Substitutions in a minibinder against an AraC family regulator

The target is an AraC family transcriptional regulator from Draconibacterium orientale, possibly a single domain of it: MITNYQRNISLDEVAQYIGMNRSSFCSFYKREKGKTFFTDLNEYRVDCSCMMLRETNIPIADICFAVGFNDVPHFNRTFKKIKGQSPINYRNNSCK

The starting design is a 65-residue minibinder: SGRERLKAAQVFFLKAYRENAQRYFSRIVREAEATGDEKAIKRAKEARELSYKNMTETIEEVINQ

Here is the predicted structure of the unmutated complex.
């Protein structure tokens, strides 16, 4: 169950889609949004995972991959940074 | 405008991750179907539907900001 269901969208692809090279896109994004593209991305991914944590018994690792992370420790750190607690604690606190 | 281009980039990206989640859960559904476990099949299909709905709502929020 390891990796083949995830298609990573590269920054080159995103930039190309809107008509920019990667370097120009990254600078443009940060200037317009006040944060990096990856910071926004991780916030969206974590928000998506919260619904799955609350509504399902899907293992944490599977949720991690389903929302676009490819490294469970990285997902856990990012989730805790954004939500203030680990994914497992978030799930346990939501299921009371 | 520049803000519309940023919104388009965000939507493009989020749609791609919605498809990633759909591919993942479709594999889980197929694996469950191969076992014949009706509870596992039902849970896998519900998870796929919830993932799609949740990601779609997120995309719509970005579009409407």
């Amino acid at each position: 169950m390891i990796t083949n269901y995830q298609r990573n969208i590269s920054l080159d692809e995103v930039a190309q889609y809107i008509g920019m090279n990667r370097s120009s896109f990254c600078s443009f994004y940060k200037r317009e949004k006040g944060k990096t593209f990856f910071t926004d991305l991780n916030e969206y991914r974590v928000d998506c995972s919260c619904m799955m944590l609350r509504e399902t018994n899907i293992p944490i690792a599977d949720i991690c991959f389903a929302v676009g992370f490819n490294d469970v420790p990285h997902f856990n750190r990012t989730f805790k940074k954004i939500k203030g607690q680990s994914p497992i604690n978030y799930r346990n606190n939501s299921c009371k | 405008s520049g803000r519309e281009r940023l919104k388009a980039a965000q939507v493009f990206f989020l749609k791609a991750y919605r498809e990633n989640a759909q591919r993942y859960f479709s594999r889980i559904v197929r694996e469950a179907e191969a076992t014949g476990d009706e509870k596992a099949i039902k849970r896998a299909k519900e998870a796929r539907e919830l993932s799609y709905k949740n990601m779609t709502e997120t995309i719509e929020e970005v579009i409407n900001q």

Binder helix 1 runs along a largely hydrophobic surface, from target I18, F25 and Y29, past I9, F37 and L41, to M52 and A66, meeting the charged R45 and D62 on the way. Helix 2 lies against target Y44, C48, M51 and I58. All structures and outcomes here are computed rather than measured, and real binding may differ.

1. The substitution V62→I lengthens a helix 2 side chain that rests against target Y44. Predicted affinity is essentially unchanged. Isoleucine meets the same ring, and its extra carbon appears to add little. The starting sequence remains the working design.

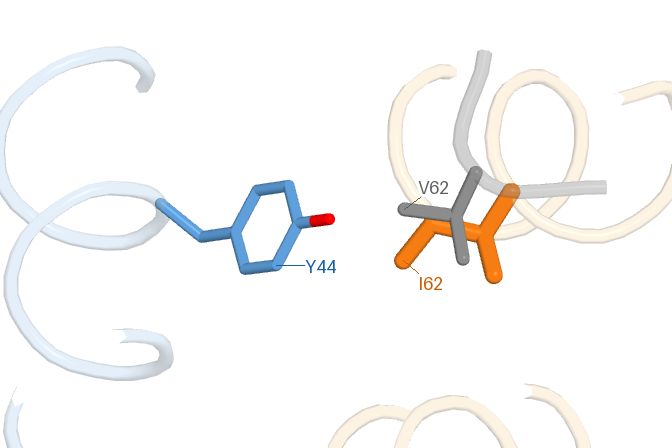
V62→I beside target Y44, with the old side chain in gray, the new in orange and the target in blue. Only one of the repeated predictions is pictured each time, with dashes for its possible hydrogen bonds; the text follows the consensus of the predictions, so the two can differ.

2. F25→L replaces a helix 1 ring that contacts target M52, I58 and A66. The modelled interface improves, and L25 enters the working design. Leucine keeps M52 and A66, while binder Y17 gains contact with target Y44 and a hydrogen bond to the V67 backbone. A smaller hydrophobic residue may let the helix seat better.

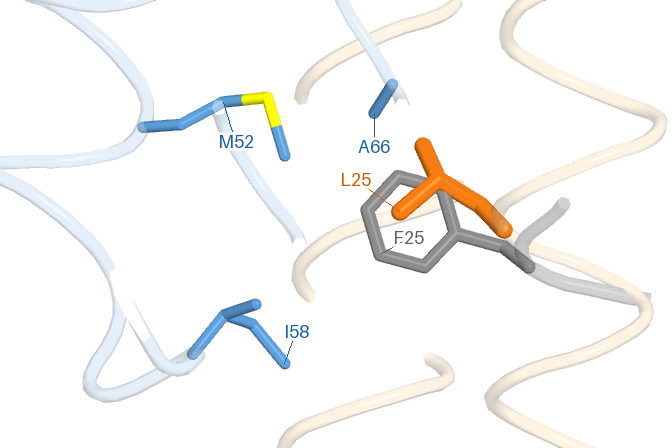
F25→L with target M52, I58 and A66.

3. In helix 2, L50→Y alters a residue lying against target M51 and E55. Predicted affinity falls, so leucine stays. The binder cannot be placed reliably on the target, which leaves a poor fit of the rigid ring as only a possible cause.

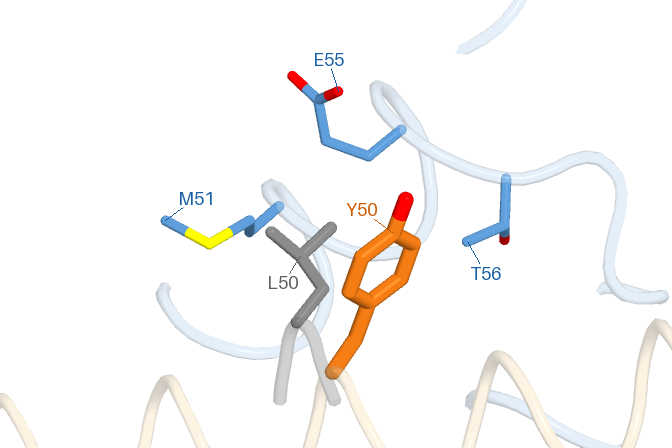
L50→Y with target M51, E55 and T56.

4. A9→V/T58→V changes a helix 1 alanine facing target I18 and F25, and a helix 2 threonine against target Y44. The pair is predicted to impair binding severely and is dropped. No dependable binding arrangement emerges. Crowding at position 9 or loss of the threonine hydroxyl could be responsible, but their effects cannot be separated.

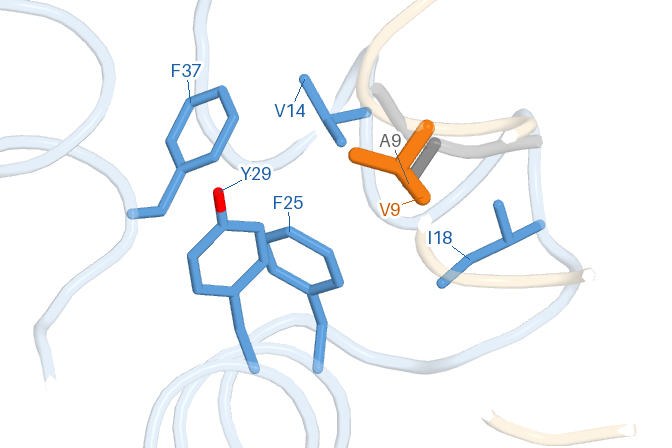
A9→V among target V14, I18, F25, Y29 and F37.

5. Y17→D replaces a helix 1 tyrosine that contacts target L41 and Y44 and hydrogen-bonds to R45 and the V67 backbone. Predicted affinity rises, and D17 is carried forward. Aspartate trades those interactions for a salt bridge with target R45, suggesting that a complementary charge is worth more here than aromatic bulk.

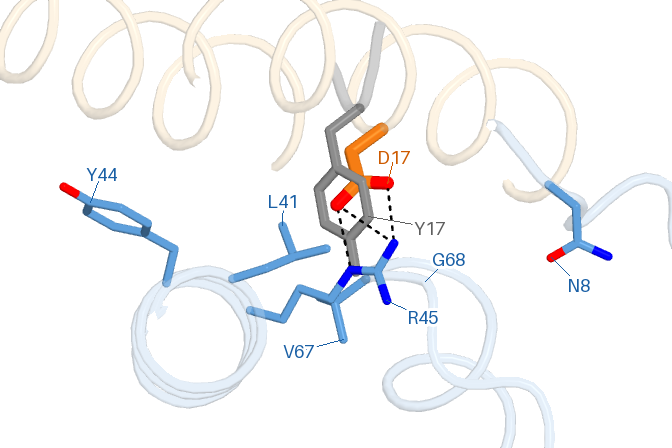
Y17→D with target L41, Y44, R45 and V67.

6. R3→K, near the start of helix 1, exchanges a residue with no consistent target contact. Predicted binding holds level, and arginine is retained. Lysine also finds no lasting partner, as expected of a position outside the interface.

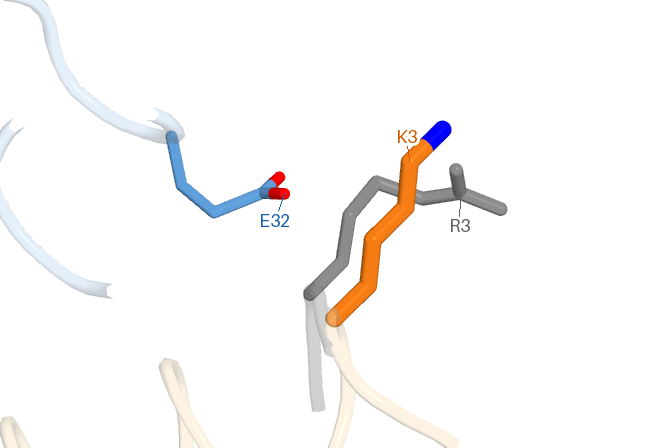
R3→K with target E32.

7. N20→D puts a charge on a helix 1 residue that forms backbone-mediated hydrogen bonds with target Q6 and R7. The modelled interface deteriorates, and N20 stays. Aspartate still touches R7 but hydrogen-bonds to target N8 instead. These contacts do not clearly explain the decline; another acid one turn from binder D17 may be unfavorable.

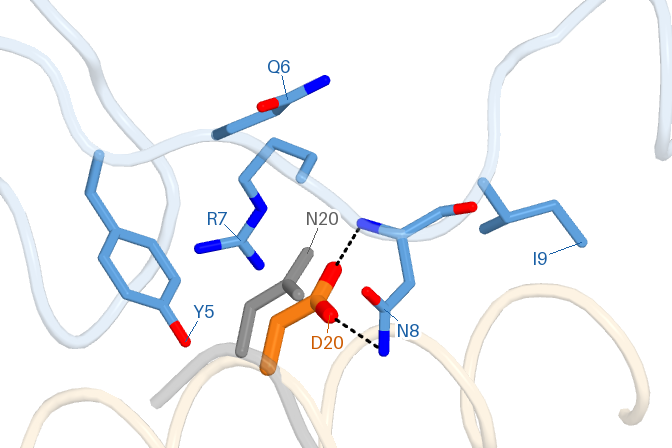
N20→D with target Q6, R7 and N8.

8. A16→M/R43→E alters a helix 1 alanine against target I9 and a helix 2 arginine that only grazes target N57 and I58. Predicted affinity increases, and both substitutions join the working design. Each new residue keeps its predecessor's neighbors, while binder D17 now reaches target I9 and binder I28 reaches target D62. The helix may settle differently, but neither substitution can be credited alone.

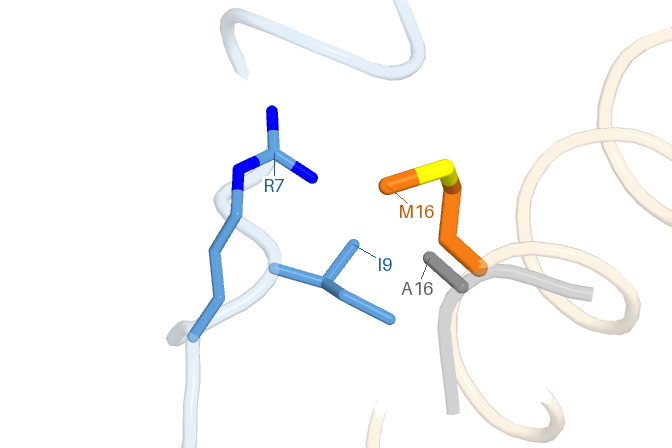
A16→M with target R7 and I9.

9. S51→W enlarges a helix 2 residue in marginal contact with target M52. Predicted affinity hardly moves, so serine remains. Tryptophan reaches target C48, M52 and V67, but binder M55 loses C48. The ring may simply replace packing that a neighbor already supplies.

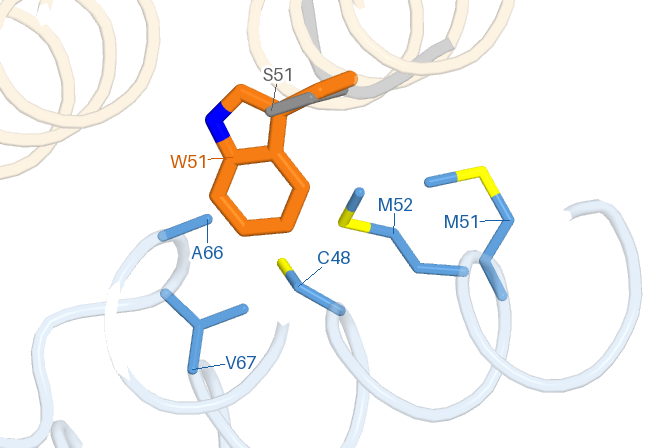
S51→W with target C48, M52 and V67.

10. L6→E changes a helix 1 leucine set against target F28, Y29 and K33. This variant is predicted to impair binding and is set aside. Glutamate forms a salt bridge with K33, but loses F28 and sits near the like charge of target E32. Repulsion and lost hydrophobic contact probably outweigh the new ion pair.

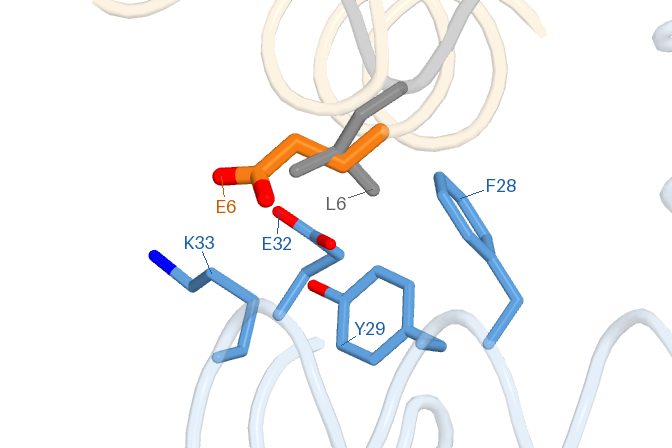
L6→E with target F28, Y29, E32 and K33.

11. E43→Y replaces the helix 2 glutamate on the fringe of target N57 and I58. Predicted affinity decreases, and E43 is kept. Tyrosine engages these residues no more closely, so local contacts offer no explanation. The effect may be indirect, since binder M16 and D17 both lose target I9.

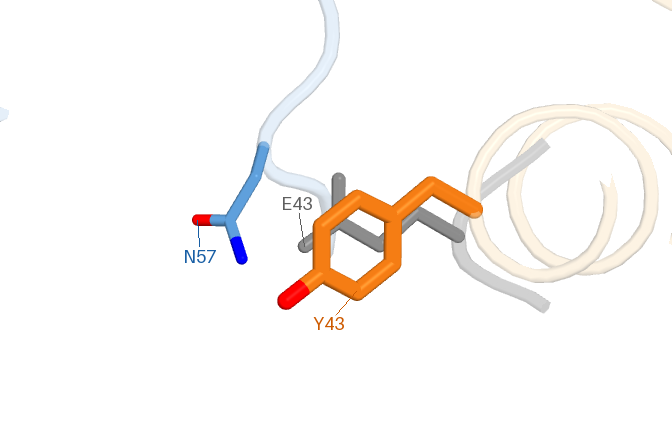
E43→Y with target N57.

12. I28→H alters a helix 1 residue resting against target D62. Predicted affinity falls sharply, leaving isoleucine in place. Histidine keeps the contact and even adds a hydrogen bond to D62, so the contacts do not account for the loss. Partly burying a polar ring may cost more than that bond returns.

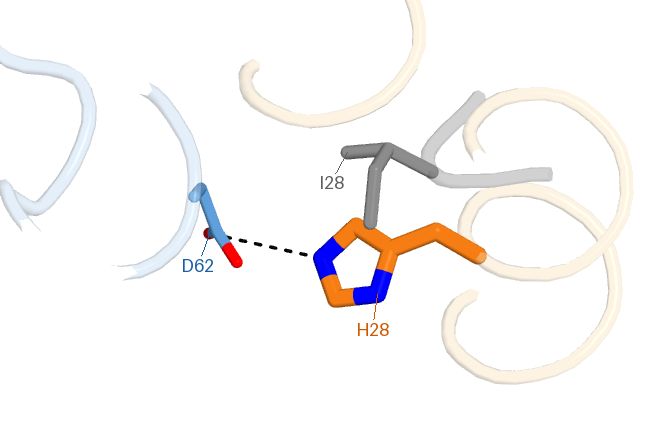
I28→H with target D62.

13. In Y24→I/E43→M, the original helix 1 tyrosine touches target Q6, F65 and A66 and hydrogen-bonds to D62, while the glutamate skims target N57 and I58. The modelled interface deteriorates markedly, and neither substitution is kept. Isoleucine retains only F65 and A66, and methionine settles against N57 and I58. Losing the tyrosine's reach and hydrogen bond is a plausible cause, though removing E43 may contribute.

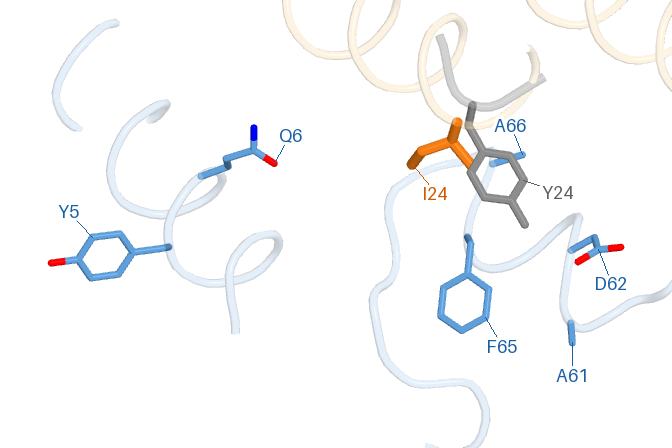
Y24→I with target Q6, D62, F65 and A66.

14. L14→V/R23→Y changes helix 1 residues that touch target Y44 and Y5, respectively. Predicted binding is about the same, and the working design stands. Valine still meets Y44, whereas the new tyrosine has no stable partner. Unless the effects cancel, neither leucine's extra length nor the arginine's contact seems important.

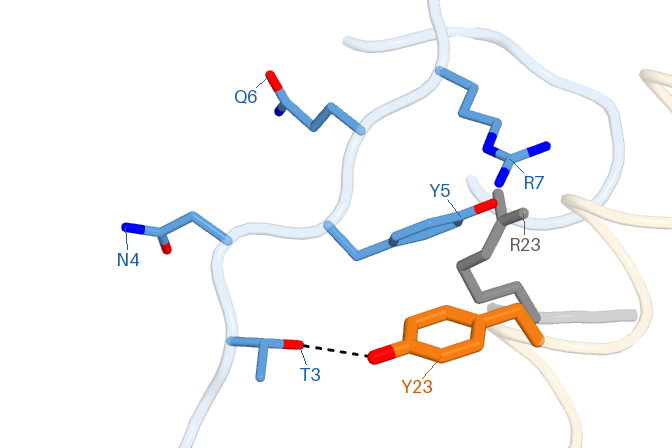
R23→Y with target N4, Y5 and Q6.

15. R27→F replaces a helix 1 arginine that has no persistent contact with the target. There is no clear change in predicted affinity, and R27 stays. Phenylalanine reaches target Y5, but this loop residue may be too exposed or mobile to reward the contact.

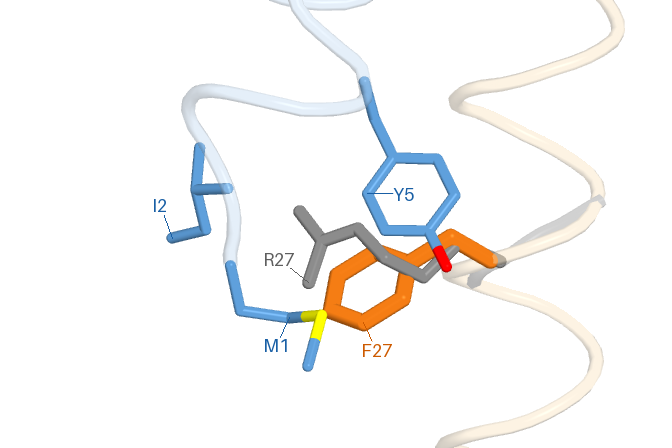
R27→F with target M1, I2 and Y5.

16. A47→M lengthens a helix 2 residue sitting against target T56 and I58. Predicted affinity decreases steeply, so alanine is retained. Methionine keeps only I58, while binder L25 loses target M52 and binder I28 loses target D62. The longer side chain probably wedges this end of the interface apart.

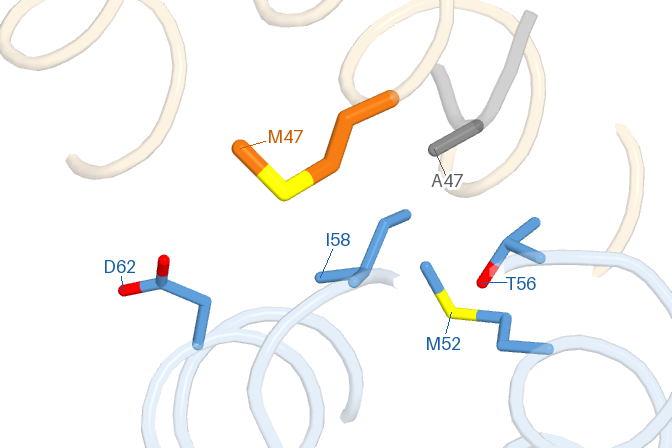
A47→M with target M52, T56, I58 and D62.

17. M16→L exchanges the helix 1 methionine lying against target I9. The variant is predicted to bind about equally well and is not adopted. Leucine loses I9 and only brushes target E13, which suggests that the methionine's contact is dispensable.

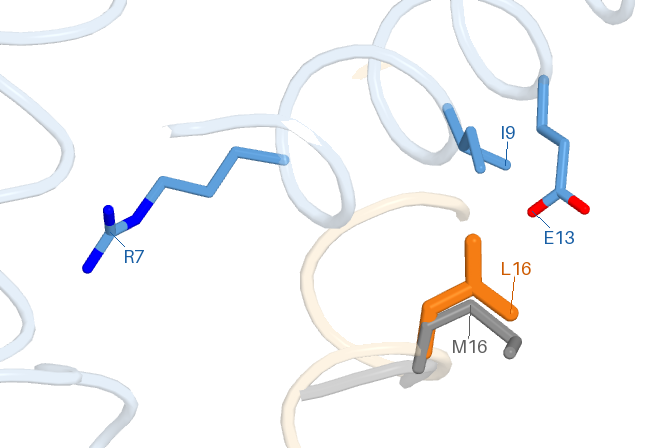
M16→L with target R7, I9 and E13.

18. L14→R replaces the helix 1 leucine that touches target Y44. The substitution is predicted to improve binding greatly and enters the working design. Arginine still lies against Y44, and helix 2 engages further: binder T58 hydrogen-bonds to that tyrosine, while binder S51 and M55 meet target M52 and V67, respectively. A cation–π interaction, unavailable to leucine or valine, could contribute alongside this closer fit.

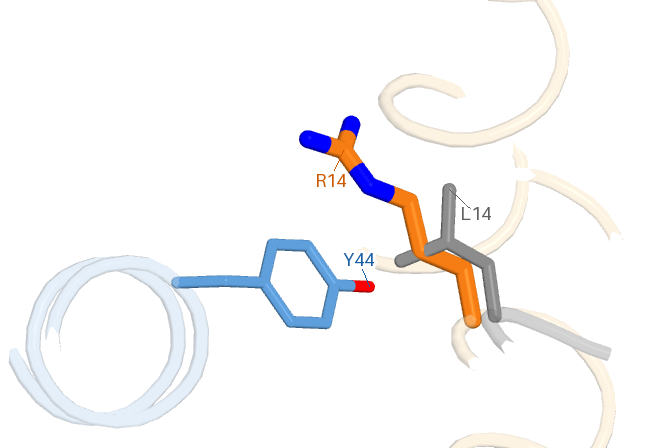
L14→R with target Y44.

19. N20→K changes the helix 1 asparagine, which now rests against target R7. Predicted affinity stays much the same, and N20 remains. Lysine gives up that contact and approaches the like charge of target R45. Its flexibility, or the nearby binder D17, may soften the repulsion.

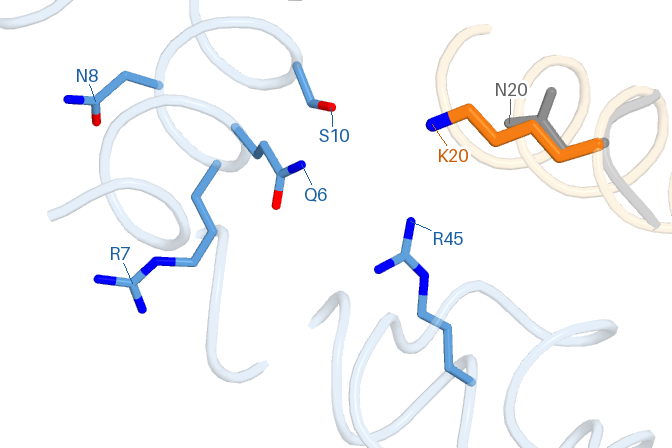
N20→K with target R7, N8 and R45.

The best design overall carries L14→R/A16→M/Y17→D/F25→L/R43→E, and its predicted binding is far better than that of the start: SGRERLKAAQVFFRKMDRENAQRYLSRIVREAEATGDEKAIKEAKEARELSYKNMTETIEEVINQ

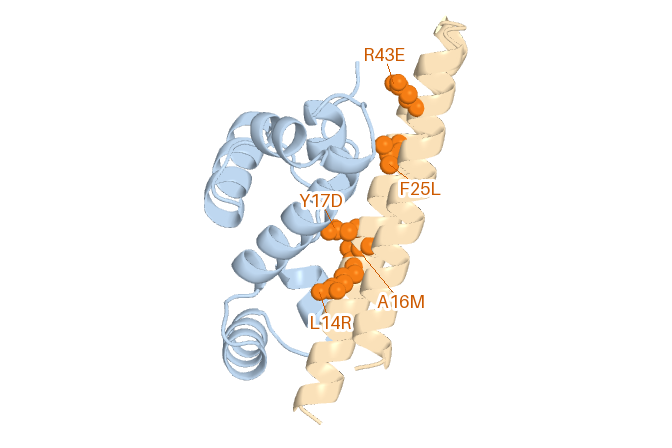
The final complex, with the target in pale blue, the binder in pale orange and the substituted side chains as orange spheres.

The predictions favor a binder whose first helix covers the target's hydrophobic surface and matches its polar groups at specific points. Binder L6, A9, F12 and F13 supply the nonpolar face, although F12 and F13 are untested. Single substitutions support arginine at position 14 against target Y44, aspartate at 17 opposite target R45, and aliphatic residues at 6, 25 and 28. On helix 2, they support a small residue at 47, leucine at 50 and glutamate over tyrosine at 43. Alanine at 9, tyrosine at 24 and threonine at 58 also appear worth keeping, on the weaker evidence of paired substitutions.

The predictions disfavor methionine at binder position 47, tyrosine at 50, histidine at 28 and acids at 6 or 20. Added aromatic contact at 27 or 51 brings no clear gain, and a new hydrogen bond or salt bridge appears to help only where the surrounding packing and charges suit it.